# Tuning a minibinder against a DUF5655 domain-containing protein

The binder covers a face of β-strands, and the loops around it, on a DUF5655 domain-containing protein from Micrococcales. Every structure and binding effect described here is a computed prediction, not a measurement.

Target sequence: MTDEQRAWTVDDHLRDADPAHVELWRQVVALVEACGPVEVHAHKTTVTFAGTRRGFAGARPTRHGVDGFLDLQREVGPDPRIVHVSPYTKRLFVHRFRITSAADLDDEFAGWVREAYAVGAGAHLS

Starting minibinder, 63 residues: QKKKKKKLFQAYFRRKLKYYKKKIRKELAASSSSSISEDEITEDEIDELMPEYIFKIMFAFDD

Computed backbone of the complex, before any changes:
């Protein structure tokens, strides 16, 4: 049962999406969860992931595949999976990503997710 | 062409980030006791609420 602070659910983002893109999304979530404990928050616009210190990533299935963002302590790329990058806070750069196939979820992408997870635990503060 | 789009996105993102940070700061001050002013709200408090808006900002640019 959802509480009133979480009027949106993960299923709200999945039930009308292309099943192939939902599968890609589940694979992105698996990479996030493989890093360790994470809070999953559903919002109107997307699903976000938070560690012990802060949110560090978000993702949802779209008509293109999976669209999302990662908060990293550096700029990565250039890479076709990275659509935009911008300074975000004093030490962080937000990266908008787009995943269009399972091949995009390689060891390099998994490494970026681990870097973002470390941000969620407060690594950028040391 | 890609370098020009990067600059356009960063200017857009900076502008929207400033707008939403101000909005969050006002909402936090209004929802707390009257003893907390906007100036007492830390960057960490704003950053905890910002992820919800990041996706919205980025998708609006692409559309």
């Amino acid at each position: 049962m959802t509480d009133e602070q979480r009027a949106w659910t993960v299923d709200d983002h999945l039930r009308d999406a292309d099943p192939a893109h939902v599968e890609l999304w589940r694979q992105v979530v698996a990479l996030v969860e493989a890093c360790g404990p994470v809070e999953v928050h559903a919002h109107k616009t997307t699903v976000t992931f938070a560690g012990t210190r802060r949110g560090f990533a978000g993702a949802r299935p779209t008509r293109h595949g999976v669209d999302g963002f990662l908060d990293l302590q550096r700029e990565v790329g250039p890479d076709p999976r990275i659509v935009h990058v911008s300074p975000y806070t004093k030490r962080l750069f937000v990266h908008r990503f787009r995943i269009t196939s399972a091949a995009d979820l390689d060891d390099e992408f998994a490494g970026w997710v681990r870097e973002a997870y470390a941000v969620g635990a407060g690594a950028h503060l040391s | 062409q890609k370098k020009k789009k990067k600059k356009l996105f960063q200017a857009y993102f900076r502008r929207k980030l400033k707008y939403y940070k101000k909005k969050i700061r006002k909402e936090l001050a209004a929802s707390s006791s009257s003893s907390i002013s906007e100036d007492e709200i830390t960057e960490d408090e704003i950053d905890e609420l910002m992820p919800e808006y990041i996706f919205k900002i980025m998708f609006a640019f692409d559309d």

On the target, F69, Y88 and V94 form a hydrophobic center. The strand carrying H84, V85 and S86 lies to one side and the T45–T46 loop to the other, with R53, R54, R60 and R96 around the rim. Binder helix 1 lays F9, Q10 and F13 along the H84 strand, while helix 2 covers the rest with I54, F55, M58 and F59.

Each round mutates the baseline, the best design so far. Mutations carry forward only when the variant improves on it.

## The H84 strand and the threonine loop

Round 1. Engineered into the baseline, F9L and E52V loosen predicted binding. Binder F9 originally rests on target H84, V85 and S86, while binder E52 lies against target H43 and makes a backbone hydrogen bond with T45. The variant cannot be placed reliably, so its contacts offer no explanation. Neither mutation is kept.

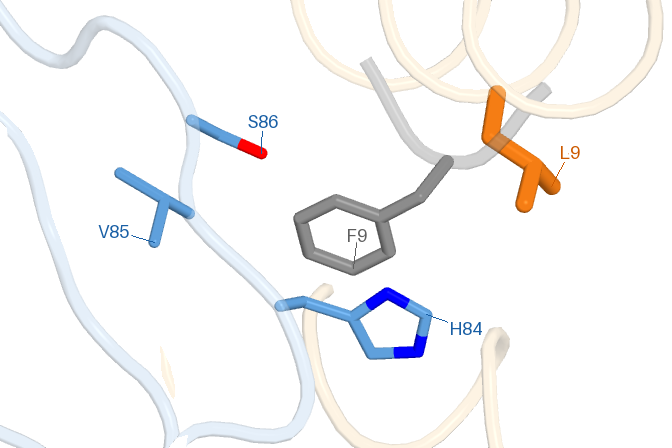
Binder F9L beside target H84, V85 and S86, with the old side chain gray, the new one orange and target residues blue. Dashes in these pictures mark polar contacts in a single prediction; the text goes by what most predictions agree on, which may be fewer bonds.

Round 2. The predicted interface for F9Q and M58Y is about as good as the baseline's. Binder Q9 only grazes target H84, but Y58 trades the methionine's contact with target R96 for H84 and S86, including a backbone hydrogen bond with H84. The binder shifts, and its F13 leaves target Y88 and V94 for H84. Gains and losses may cancel, and the baseline stands.

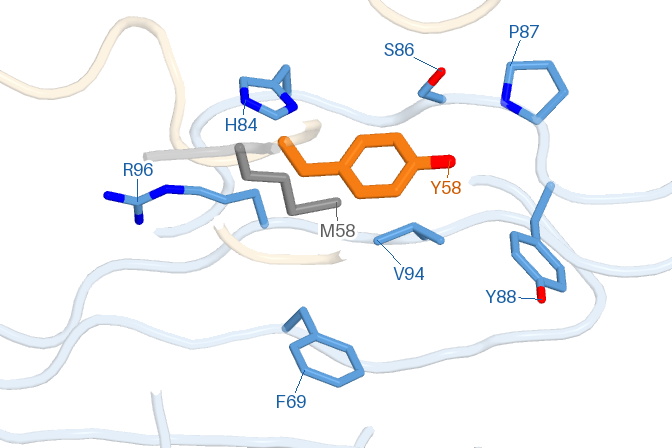
Binder M58Y among target H84, S86, V94 and R96.

Round 3. With D47E and F55G, the binder is predicted to bind more tightly. Binder E47 keeps the salt bridge to target R54. Glycine gives up most of F55's broad contact with target T45, T46, R60 and D67 through F69, yet binder F59 now reaches target T46 and G68. Perhaps the two phenylalanines crowded one patch, though the longer acid may also contribute. Both mutations enter the baseline.

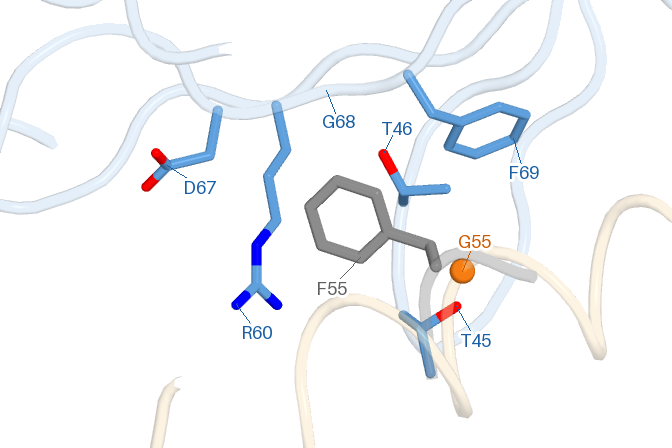
Binder F55G over target T45, T46, R60 and F69.

## The end of helix 2 and its neighbors

Round 4. Carrying M58E and F61V, the binder is expected to bind far less readily. In the baseline, binder M58 lies on target V94 and R96, and F61 on target H84. No dependable pose emerges for the variant. Burying a carboxylate beside valine is plausibly costly even with an arginine nearby, but the smaller residue at 61 may share the blame. Both are dropped.

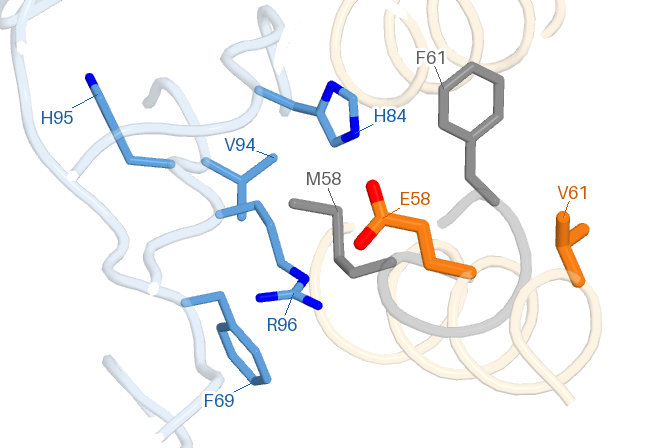
Binder M58E and F61V, laid onto the earlier pose, near target H84, V94 and R96.

Round 5. Following Q10I and F59Y, modelled binding is far weaker. Binder Q10 had hydrogen-bonded to the backbone of target V85, which an isoleucine side chain cannot do. Binder F59 had fitted among target T46, R60, D67, G68 and R96, where an added hydroxyl may lack room. The variant's placement is too uncertain to test either idea, and the baseline holds.

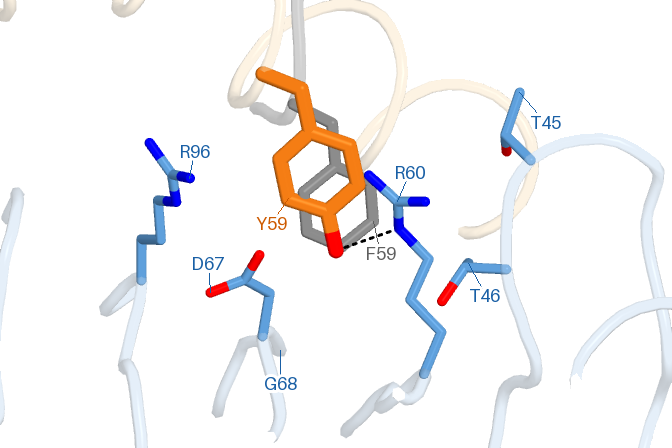
Binder F59Y amid target T46, R60, D67, G68 and R96.

Round 6. Introduced into the baseline, K5E and F59V weaken predicted binding. Binder position 5 loses only a glancing contact with target H84. Valine at 59 merely brushes target T45 and R60, so the vacated phenylalanine site seems the likelier cause. Binder D62 also loses its hydrogen bond to target H84 and sits near the like-charged target D67. The pair is discarded.

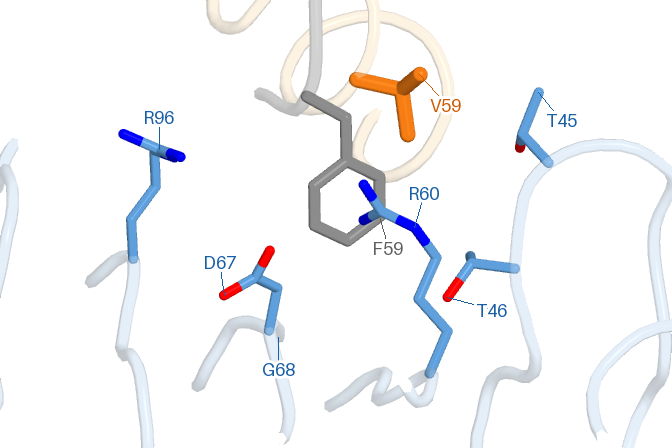
Binder F59V facing target T45, T46, R60 and D67.

## The rim of the site

Round 7. The computed interface for D44F and E47N is worse than the baseline's. Binder D44 and E47 had formed salt bridges with target R53 and R54, respectively, and their neutral replacements only skim those arginines. This suggests that the loop prefers acidic partners, and both acids stay.

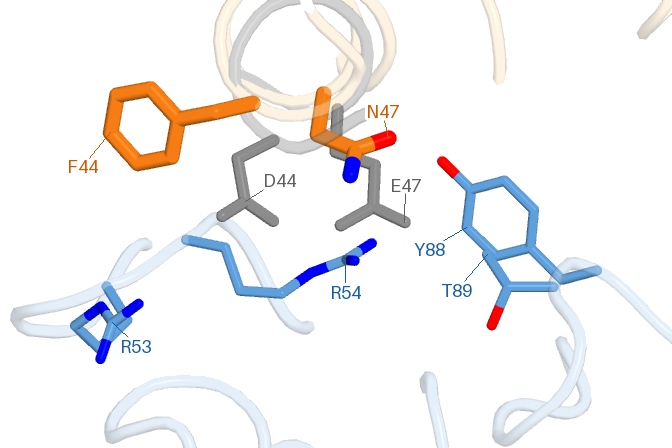
Binder D44F and E47N near target R53, R54, Y88 and T89.

Round 8. With Q10N and K21L, the binder appears in the model to bind far less tightly. Binder K21 had no stable target contact, whereas Q10 lay along target V85, S86 and P87. Asparagine is shorter and less favorable in a helix, and leucine may add exposed hydrophobic surface. Without a trustworthy pose, the cause remains open. Neither mutation carries forward.

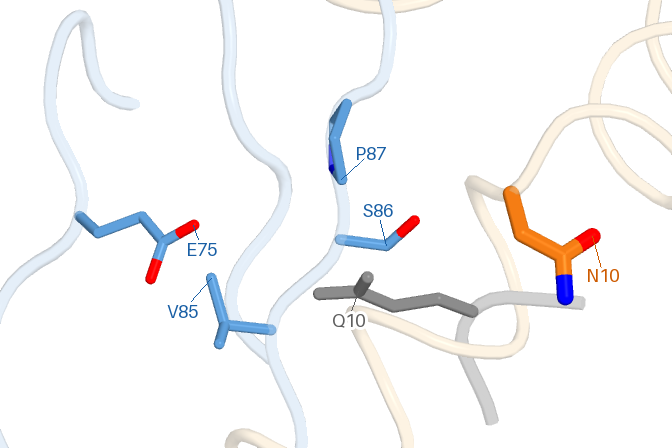
Binder Q10N, laid onto the earlier pose, beside target V85, S86 and P87.

## The hydrophobic center

Round 9. Given I54W and K56E, the binder is now predicted to bind more readily. Binder W54 retains the isoleucine's contacts with target F69 and Y88, extends to V94 and hydrogen-bonds to D71. An indole suits this spot, offering a broad ring and an NH donor. Binder 56 still rests on target T45.

Elsewhere, binder E48 pairs with target R53, Q10 bonds to target S86 and E47 meets target T89. Binder K6 loses its salt bridge to target E75, and F9 leaves target V85 and S86. Both mutations join the baseline, their separate shares unknown.

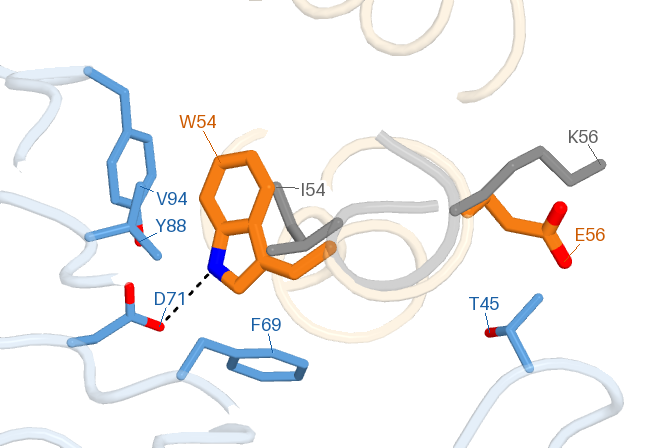
Binder I54W and K56E with target T45, F69, D71, Y88 and V94.

Round 10. Following F13L and E56K, the binder is computed to bind far more weakly. Binder F13 had spanned target S86, Y88 and V94, and E56 had touched target T45. The variant has no well-defined placement. Since earlier baselines tolerated K56, losing the aromatic ring is the more plausible cause, although it is not isolated. The baseline is unchanged.

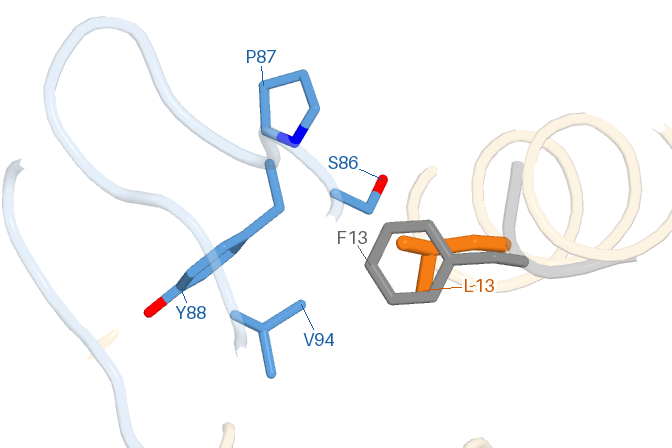
Binder F13L against target S86, Y88 and V94.

Round 11. Built into the baseline, E48A and W54I loosen modelled binding. Alanine removes the salt bridge to target R53, and isoleucine keeps target F69 and Y88 but loses V94 and the bond to D71. Binder K6 and F9 recover their earlier contacts, apparently without compensating, while Q10 loses its bond to target S86. The result fits a role for W54, E48 or both, and both remain.

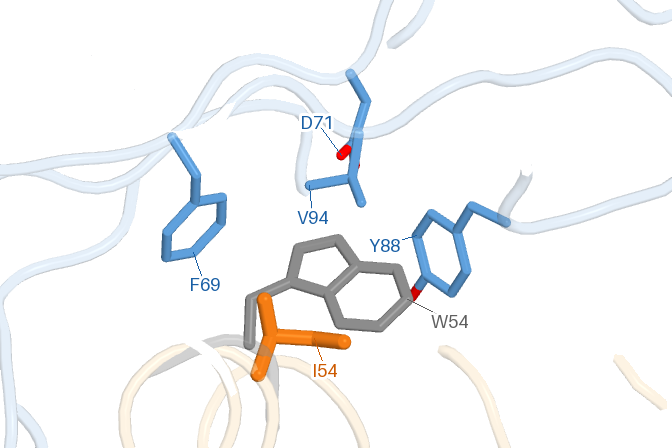
Binder W54I over target F69, D71, Y88 and V94.

## The surfaces around H84, Y88 and R60

Round 12. The predicted interface for K6E and M50L is better than the baseline's. Binder K6 hardly reached target V83 and H84, whereas E6 hydrogen-bonds to H84, a natural pairing of carboxylate and imidazole. Binder L50 sits on target Y88 as the methionine did, and binder M58 gains target F69. The new bond and the added packing may both help. This variant becomes the baseline.

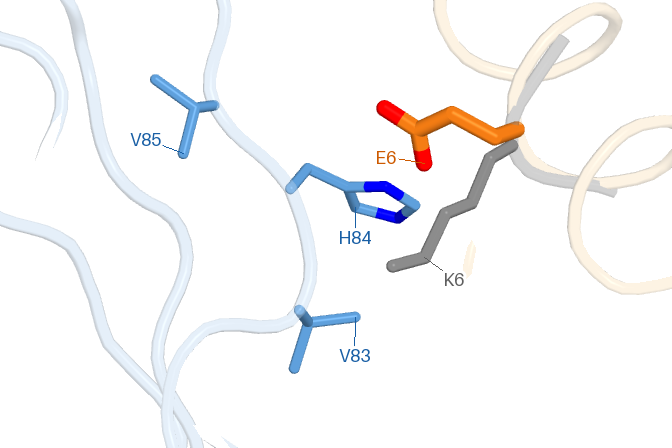
Binder K6E next to target V83, H84 and V85.

Round 13. With F13S and L50F, the binder is expected to bind far less tightly. Serine is too small and polar to replace the ring over target Y88 and V94, and phenylalanine at 50 could crowd the same tyrosine. These are inferences, as no reliable complex is obtained, but they agree with the earlier result for F13L. Both mutations are set aside.

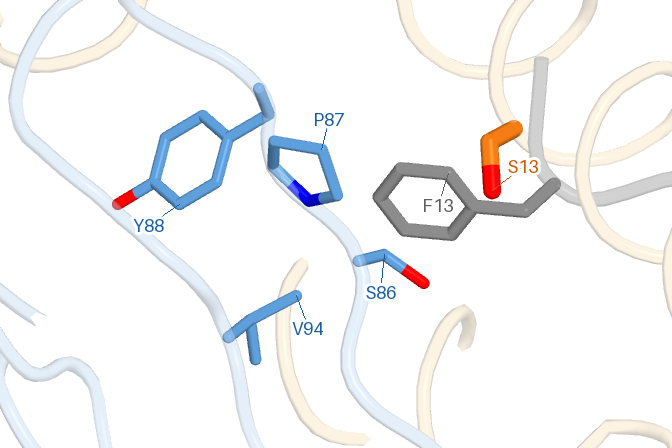
Binder F13S, laid onto the earlier pose, near target S86, Y88 and V94.

Round 14. Bearing P51Q and F59D, the binder is predicted to bind far less readily. Binder D59 forms a salt bridge with target R60 but gives up the ring's extensive packing. Binder Q51 keeps the proline's contact with target G55 and loses target R54. The links from binder E48 to target R53 and binder W54 to target D71 also vanish. The new charge pair seems a poor exchange for all this, and the baseline stays.

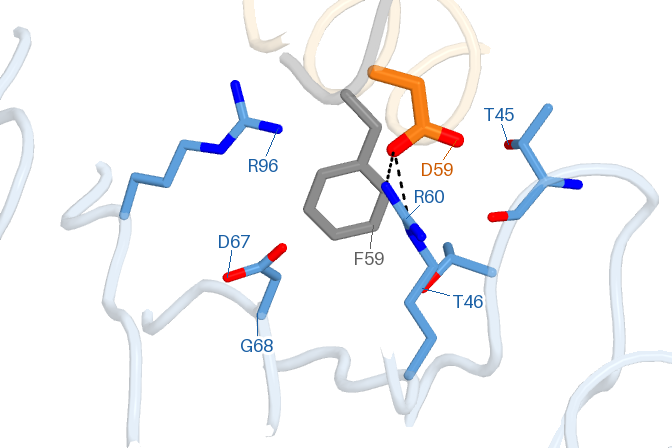
Binder F59D among target T46, R60, D67 and R96.

## Along the H84 strand and across to R96

Round 15. Following E6Q and F9N, computed binding is weaker. Binder Q6 loses the hydrogen bond to target H84, and N9 scarcely meets the histidine that F9 had covered. Binder L17 also leaves target Y88, and F59 leaves target D67. New contacts along helix 2 apparently do not offset these losses, so neither mutation is retained.

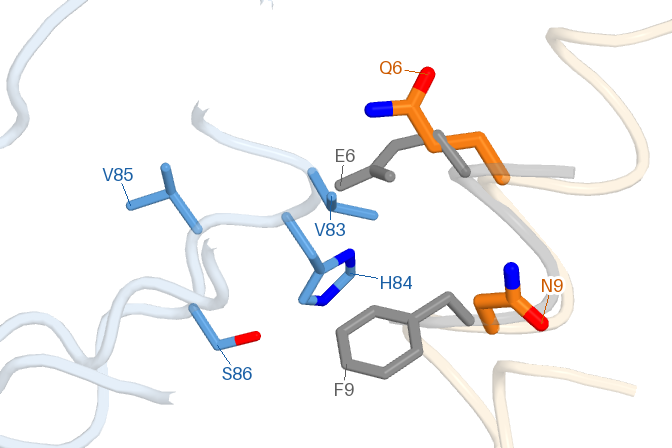
Binder E6Q and F9N along target V83, H84, V85 and S86.

Round 16. Engineered into the baseline, E6D and K21Y roughly preserve predicted binding. Binder D6 still hydrogen-bonds to target H84, suggesting that either acid can serve. Binder position 21 loses only a faint touch on target Y88, and M58 slips off target F69. With no clear gain, the baseline stands.

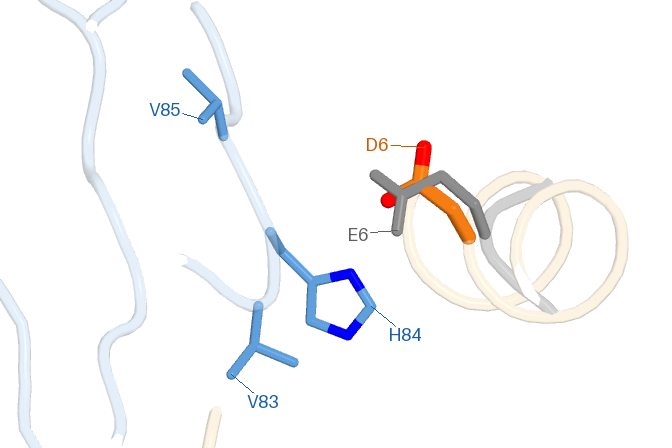
Binder E6D beside target V83, H84 and V85.

Round 17. The modelled interface for Q10E and D62P is about equal to the baseline's. Binder position 10 loses its hydrogen bonds to target V85 and S86, position 62 loses its salt bridge to target R96, and E6 releases target H84. The contacts do not explain why this costs so little. The variant is not adopted.

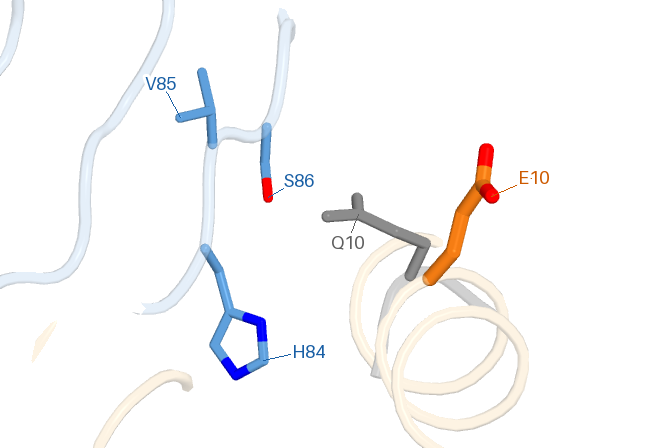
Binder Q10E alongside target H84, V85 and S86.

Round 18. With E47H and M58W, the binder is predicted to bind far less tightly. Binder H47 keeps contact with target T89 and adds a backbone hydrogen bond with target R54. Binder W58 stays on target V94 and R96 but misses F69, while binder P51 loses target R54 and F59 loses target G68. The bulky indole may unseat its neighbors, though the loss of the acid could also matter. Both are dropped.

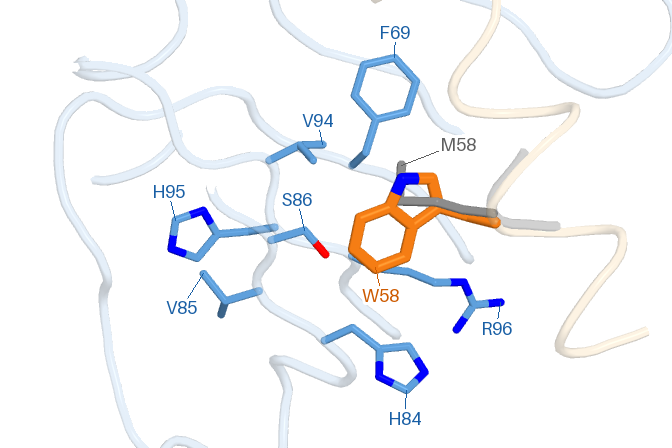
Binder M58W among target F69, H84, V94 and R96.

## The whole interface

The best design is the baseline set in round 12, carrying K6E, D47E, M50L, I54W, F55G and K56E. Its predicted binding is far better than that of the starting design, and its interface is modelled with confidence.

Final sequence: QKKKKEKLFQAYFRRKLKYYKKKIRKELAASSSSSISEDEITEDEIEELLPEYWGEIMFAFDD

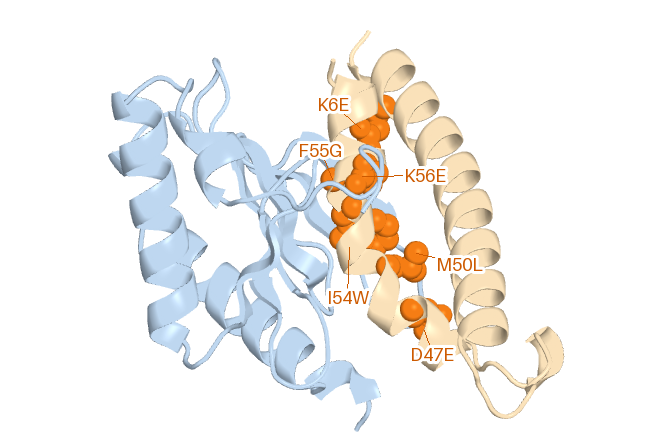
The final complex, with the target pale blue, the binder pale orange and side chains that differ from the start as orange spheres.

Because mutations come in pairs, the preferences at each position are inferred. The predictions favor a hydrophobic core built on three binder aromatics: F13 over target Y88 and V94, W54 spanning the center and bonding to target D71, and F59 between the target's threonine loop and R96. Around them, they favor a flexible methionine at binder position 58, leucine at 50 and glycine at 55, which may leave room for F59.

At the rim, the predictions favor acids on helix 2 near target R53 and R54, and an acid at binder position 6 beside F9, facing target H84. Binder position 10 accepts glutamine or glutamate, while variants with isoleucine or asparagine fare far worse. The salt bridge from binder D62 appears dispensable. The changes to avoid are shrinking binder F13, replacing F59 even with tyrosine, placing glutamate or tryptophan at 58, and neutralizing the acids that face the target's arginine loop.